Designing a minibinder against bacterial ribosomal protein uL22

This site on uL22, a protein of the large ribosomal subunit, mixes exposed hydrophobic side chains with positive charges and a loop. A binder must cover the greasy surface without stranding polar groups away from water. All structures and binding outcomes here are computed predictions rather than assay measurements.

Target sequence: MEATAKATHVRIAPRKVQIVLDLIRNKPCDEALAILKYTPKAACEPLEKLLKSAMANAENKDMDTSSLFVSECKVDQGPTLKRIRPRAQGRAYRINKKTSHITLVVKEAE

Starting 70-residue binder: PPKPVGELTEAERQRLVSLVRKLVRAVKNGESKAAPDYYKRLTEEAARLIADEDARFDFIVEYISIFLNQ

A model of the two together, with the target as the first chain:
């Protein structure tokens, strides 16, 4: 039995997300939440909320929430947000901001 | 003034590494009062020393990973 949560269009570069996911892969969920809370916040707040959602989904399936661990976690590249920033000198330029699609899966530990 | 991460002195570098070690230890031991304090001190000191935000992230997460995997 497993529970999943997904977030799309997260405005954090997939490289940063992947690094943080590697920290929490295969960790008990309570430990993973603490790691996310105390890692640089650019990547961590949306991930913390997503992990809490996966745990809530597990609770709704009557899983033992005290034994949950992060069994799978992945990031896929989402759309790149292209912004045109006006300049006072009449020249515009683009700002490319990568987004992420993030999946977390939790399972009961044995 | 903040500077590129490669220009940190050994003393400055060790101050940051020590804060990361203390933070990870507090997290692993469930020290809910100490962890927020170390986190605040770490983020403030990193911002004071390292100019680039991506460099701060990379530095901190590298050492978090090292100390989590001991």
């Amino acid at each position: 039995m497993e529970a999943t949560a997904k977030a799309t269009h997260v405005r954090i570069a997939p490289r940063k997300v992947q690094i943080v996911l590697d920290l929490i892969r295969n960790k008990p969920c309570d430990e993973a939440l603490a790691i996310l809370k105390y890692t640089p916040k650019a990547a961590c707040e949306p991930l913390e909320k997503l992990l809490k959602s996966a745990m809530a989904n597990a609770e709704n399936k009557d899983m033992d929430t005290s034994s949950l661990f992060v069994s799978e976690c992945k990031v896929d590249q989402g759309p790149t947000l292209k912004r045109i920033r006006p300049r006072a000198q009449g020249r515009a330029y683009r700002i490319n901001k990568k987004t992420s699609h993030i999946t977390l899966v939790v399972k009961e530990a044995e | 003034p903040p500077k590129p991460v490669g220009e940190l002195t050994e003393a400055e570098r060790q101050r940051l590494v020590s804060l990361v070690r203390k933070l990870v230890r507090a997290v692993k031991n469930g020290e809910s009062k100490a962890a927020p304090d170390y986190y605040k001190r770490l983020t403030e000191e990193a911002a004071r020393l390292i100019a680039d935000e991506d460099a701060r992230f990379d530095f901190i997460v590298e050492y978090i990973s090292i100390f989590l995997n001991q």

Initially, binder helices 1 and 2 surround target Tyr38, while helix 3 lies across target Ile19, Leu23 and Pro40. Each mutant is made from, and compared with, the best design so far, called the parent.

1. Leu23Phe with Val27Ile is predicted to be strongly deleterious. Both binder positions, in helix 1, originally touch target Tyr38, and the mutant has no reliable placement. The phenyl ring may crowd that tyrosine, although the mutations are not tested separately.

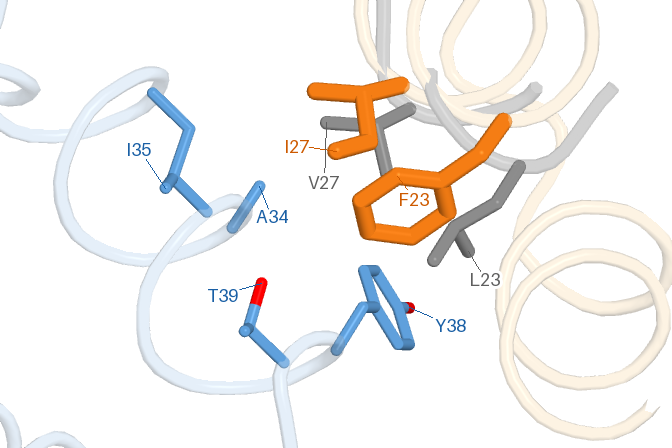
Leu23Phe and Val27Ile, old side chains gray and new orange, with target Ala34, Ile35 and Tyr38 in blue. The close-ups each come from a single predicted structure, whose polar contacts are dashed; the description keeps to bonds found in a majority of the models.

2. Val27Leu with Val61Ala comes out far behind in the prediction. Binder Val27 normally meets target Ala34 and Tyr38, while Val61 in helix 3 covers target Ile19 and Leu23. Reshaping one hydrophobic contact while shrinking the other may explain why no convincing complex emerges.

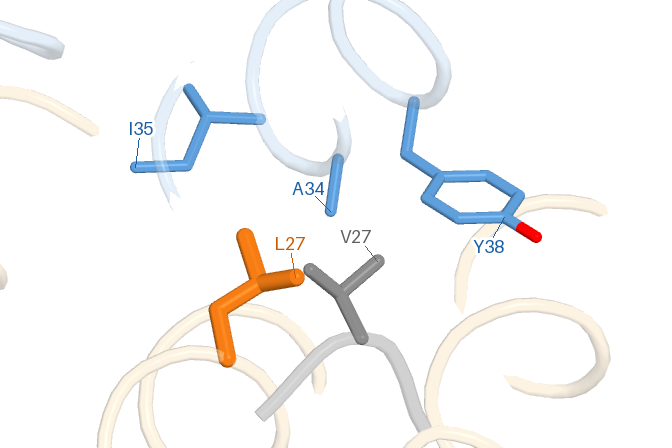
Val27Leu beside target Ala34, Ile35 and Tyr38.

3. Asp58Pro with Ser65Lys gives a large predicted loss. In helix 3, Asp58 pairs with target Arg15, and Ser65 grazes target Leu23. Docking becomes uncertain, plausibly because proline disrupts the helix and both mutations make the binder more positive against a basic surface.

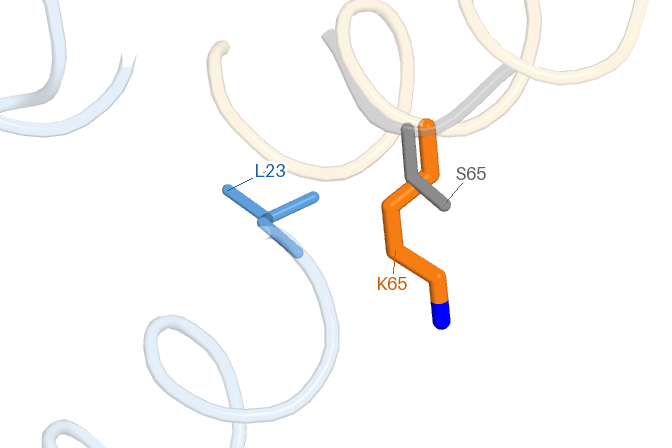
Ser65Lys superimposed on the parent's pose, near target Leu23.

4. Asp58Thr with Ser65Thr is far inferior by the score, with no dependable binding geometry. Threonine cannot replace the salt bridge to target Arg15, and its branched beta carbon may suit helix 3 poorly.

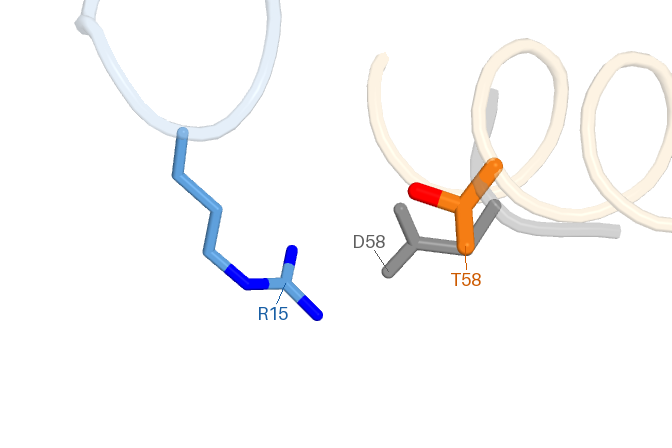
Asp58Thr beside target Arg15.

5. Tyr39Glu with Phe57Val brings a heavy predicted loss. The parent's Tyr39, in helix 2, rests against target Tyr38, and its Phe57, in helix 3, spans target Lys16, Ile19, Val20 and Pro40. Removing both rings probably sacrifices too much packing, and the mutant's placement is unresolved.

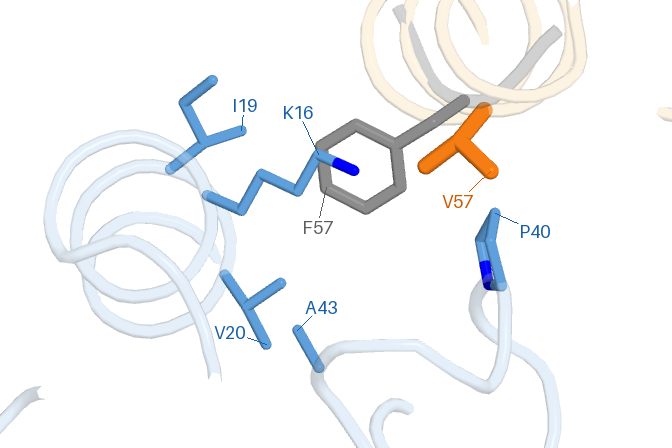
Phe57Val overlaid on the parent's pose, with target Lys16, Ile19, Val20 and Pro40.

6. Phe57Tyr with Asp58Arg is predicted to be highly deleterious. No trustworthy complex results, perhaps because a hydroxyl enters a largely nonpolar contact while a positive charge replaces the partner of target Arg15.

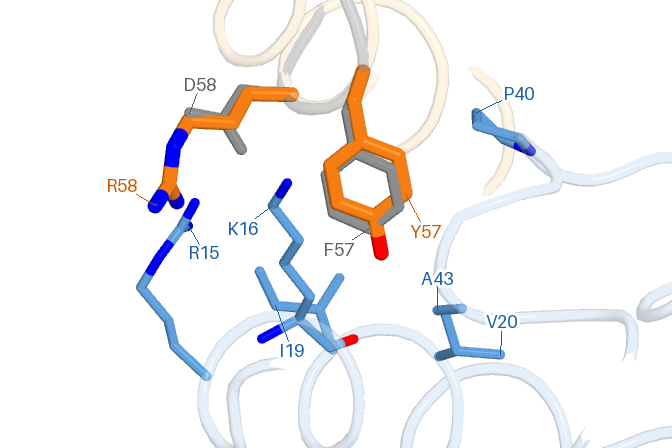
Phe57Tyr and Asp58Arg on the parent's pose, near target Arg15, Lys16 and Pro40.

7. Val27Tyr with Phe57Trp falls far behind in the prediction and docks unreliably. The original side chains already reach target Tyr38 and Pro40, respectively, so larger replacements may hold the surfaces apart.

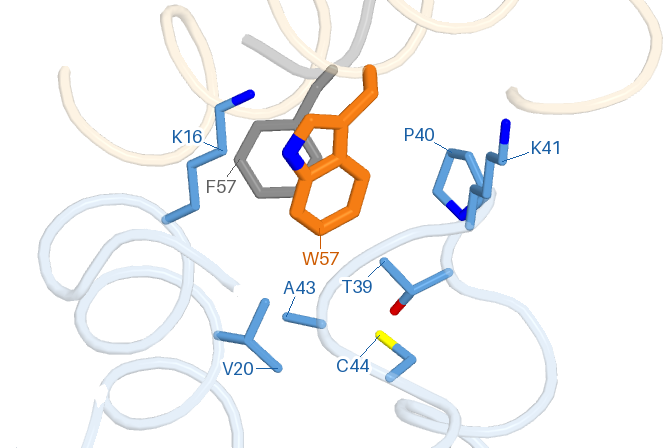
Phe57Trp among target Lys16, Val20, Pro40 and Lys41.

8. Val27Ile with Pro36Ala is predicted to be beneficial, and this mutant becomes the parent. Binder Ile27 keeps target Ala34 and Tyr38 and, with its extra carbon, also reaches target Ile35. Binder Ala36 still touches target Tyr38 and restores a backbone NH, possibly steadying helix 2. Either could contribute, and Leu23Phe now looks the likelier problem in mutant 1.

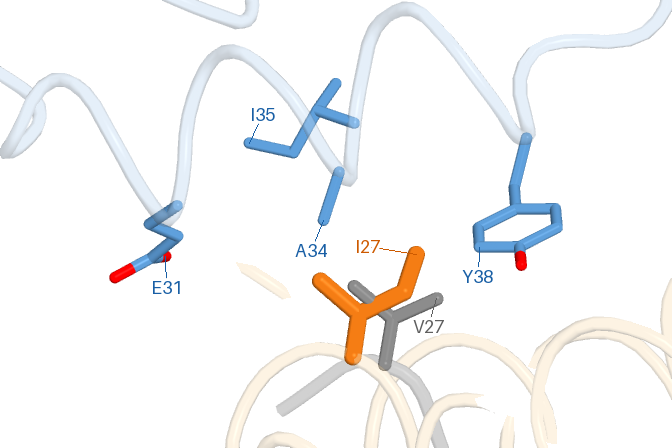
Val27Ile with target Glu31, Ala34, Ile35 and Tyr38.

9. Asp54Ala with Ile64Ala produces a large predicted loss. In helix 3, Asp54 forms a salt bridge with target Lys16, and Ile64 leans on target Leu23. Neither alanine holds a consistent contact, suggesting that a methyl group offers too little at one or both positions.

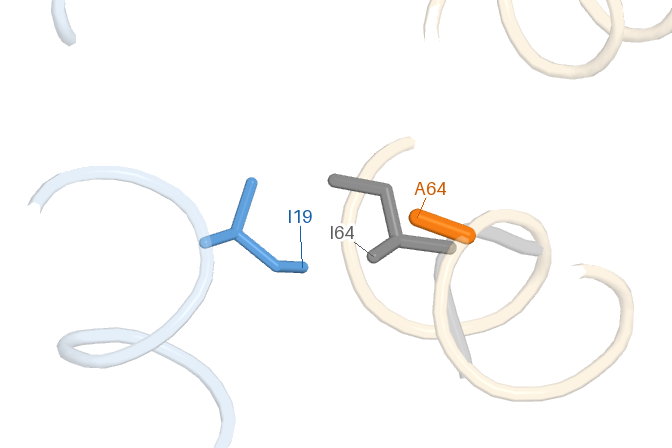
Ile64Ala near target Ile19, with the parent overlaid on the mutant's pose.

10. Ala36Leu with Ser65Ile is much inferior by the score. The binder sits differently: residue 36 leaves target Tyr38 for target Lys27 and Ile35, and residue 65 moves from the edge of target Leu23 to target Arg15. The added hydrophobic bulk may encourage a poorer arrangement, so new contacts need not mean progress.

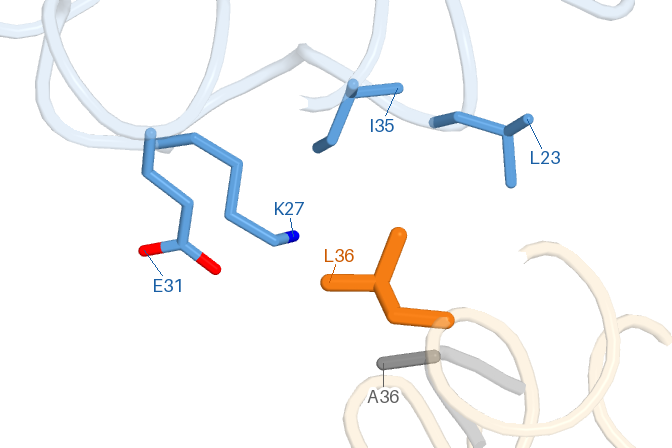
Ala36Leu near target Lys27 and Ile35, with the parent overlaid on the mutant's pose.

11. For Ile64Asn with Leu68Ile, the prediction is a severe loss. Both original helix 3 residues cover target Leu23, and binder Leu68 also meets target Ile35. A short amide and altered branching may spoil that cover, though the modelled complex is too uncertain to tell.

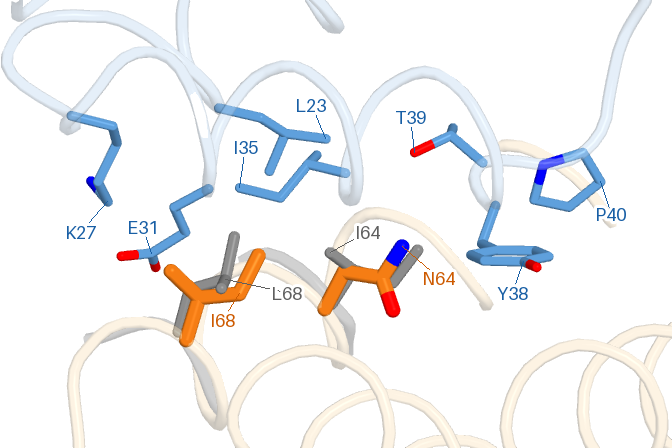
Ile64Asn and Leu68Ile with target Leu23, Ile35 and Tyr38.

12. Ile27Lys with Tyr39Glu is predicted to be very deleterious, leaving no credible docking. Both parent residues border target Tyr38, and binder Tyr39 now touches target Pro40 too. Burying charges there probably costs too much in lost hydration.

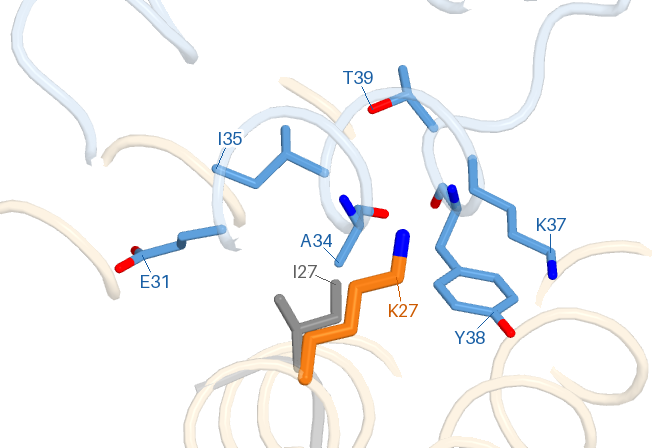
Ile27Lys on the parent's pose, beside target Ala34, Ile35 and Tyr38.

13. Ser65Ile with Leu68Phe comes out far behind in the prediction. Both mutations enlarge binder side chains next to target Leu23. Crowding is a reasonable guess, but there is no reliable geometry to confirm it.

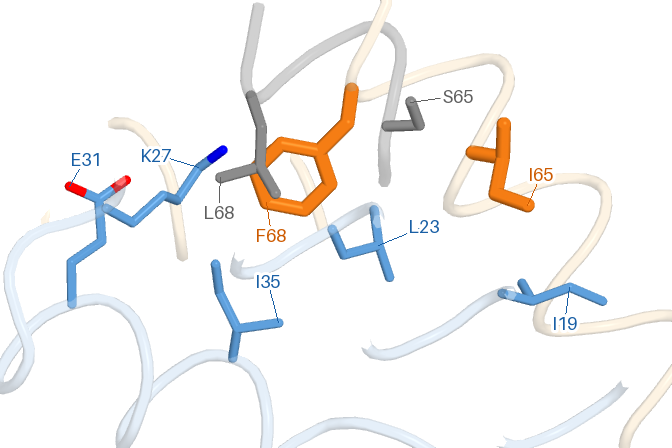
Ser65Ile and Leu68Phe with target Ile19, Leu23 and Ile35.

14. Ser32Asp with Ala36Leu is predicted to be roughly neutral, so the parent stays. In helix 2, residue 32 remains peripheral, brushing target Lys37 as well as Tyr38, while Leu36 preserves alanine's contact with target Tyr38. Leucine can evidently fit, which shifts suspicion in mutant 10 toward Ser65Ile.

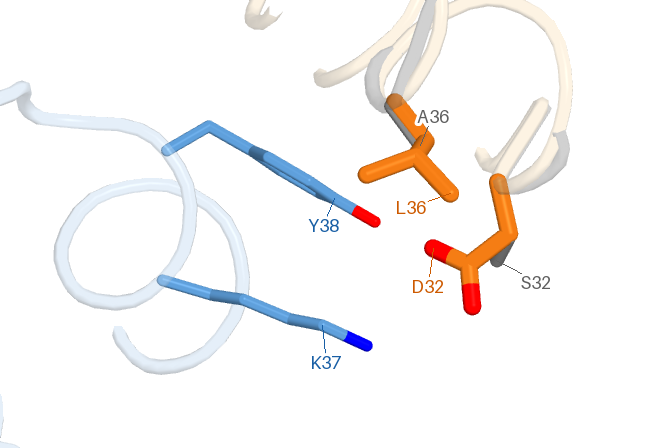
Ser32Asp and Ala36Leu beside target Lys37 and Tyr38.

15. Ile64Gln with Ser65Gly yields a predicted gain, and both are carried forward. Binder residue 64 trades packing against target Leu23 for a hydrogen bond to the backbone of target Tyr38. Glutamine may supply the polarity that alanine lacks and the reach that asparagine lacks. Binder Gly65, like serine, only skims target Leu23, while binder Asp54 gains a salt bridge to target Lys41. Neither mutation can be credited alone.

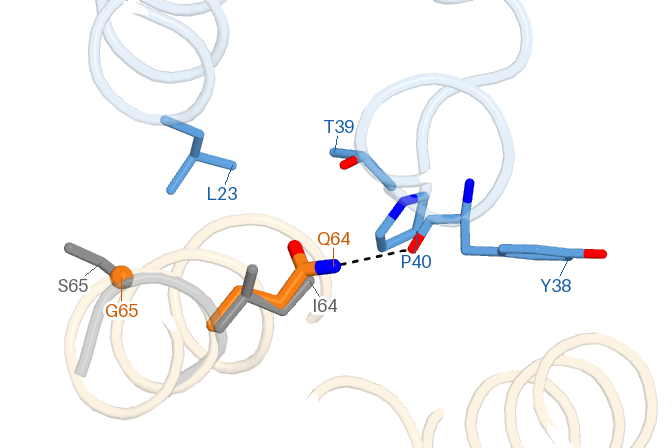
Ile64Gln and Ser65Gly with target Leu23, Tyr38, Thr39 and Pro40.

16. Asp54Glu with Glu62Lys comes out ahead in the prediction and becomes the parent. Binder Asp54 pairs with target Lys16 and Lys41, whereas the longer glutamate keeps only the latter. Residue 62, also in helix 3, has no persistent target contact before or after, and binder Tyr39 loses target Pro40. These contacts do not explain the gain.

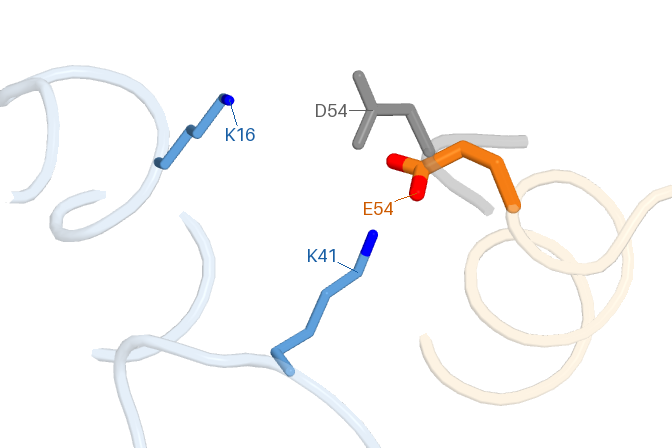
Asp54Glu with target Lys16 and Lys41.

17. Ile27Val with Ala36Val is far inferior by the score and cannot be placed with confidence. Shortening binder residue 27 presumably gives up target Ile35, while a beta-branched residue 36 may fit awkwardly against target Tyr38. The starting design also has Val27, so that reversion may not be the whole explanation.

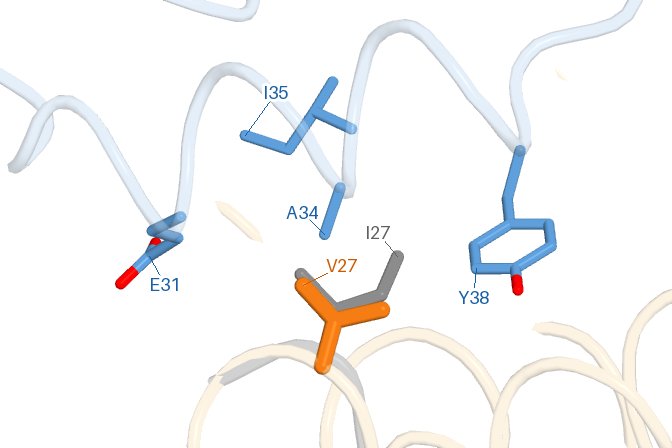
Ile27Val on the parent's pose, near target Ala34, Ile35 and Tyr38.

The best design is mutant 16, which carries Val27Ile, Pro36Ala, Asp54Glu, Glu62Lys, Ile64Gln and Ser65Gly. It is predicted to be far superior to the start, and its interface is modelled confidently.

Final sequence: PPKPVGELTEAERQRLVSLVRKLVRAIKNGESKAAADYYKRLTEEAARLIADEEARFDFIVKYQGIFLNQ

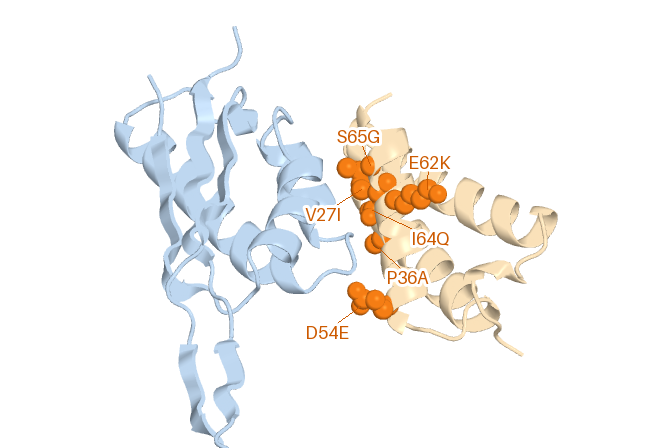
The final complex, with the target pale blue, the binder pale orange and side chains changed from the start as orange spheres.

The predictions favor an uncharged, closely fitted enclosure for target Tyr38, built from binder Leu23, Ile27, Ala35, Ala36 and Tyr39, with Ile27 extending to target Ala34 and Ile35. Helix 3 adds hydrophobic cover: its Phe57 and Ile60 lie on target Pro40, and its Leu68 on target Leu23 and Ile35.

They also favor polar side chains that can reach a partner. In the final model, binder Glu54 and Asp58 both pair with target Lys41, against which binder Val61 packs. Binder Gln64 hydrogen-bonds to target Thr39 and the backbone of target Tyr38, and binder Asn69 to target Lys27.

Because the mutations come in pairs, what to avoid is inferred. On the binder, the predictions disfavor charges at 27 and 39, new aromatic rings at 23, 27 or 68, replacing Phe57, removing the acids at 54 or 58, short side chains at 61 or 64, and enlarging residue 65.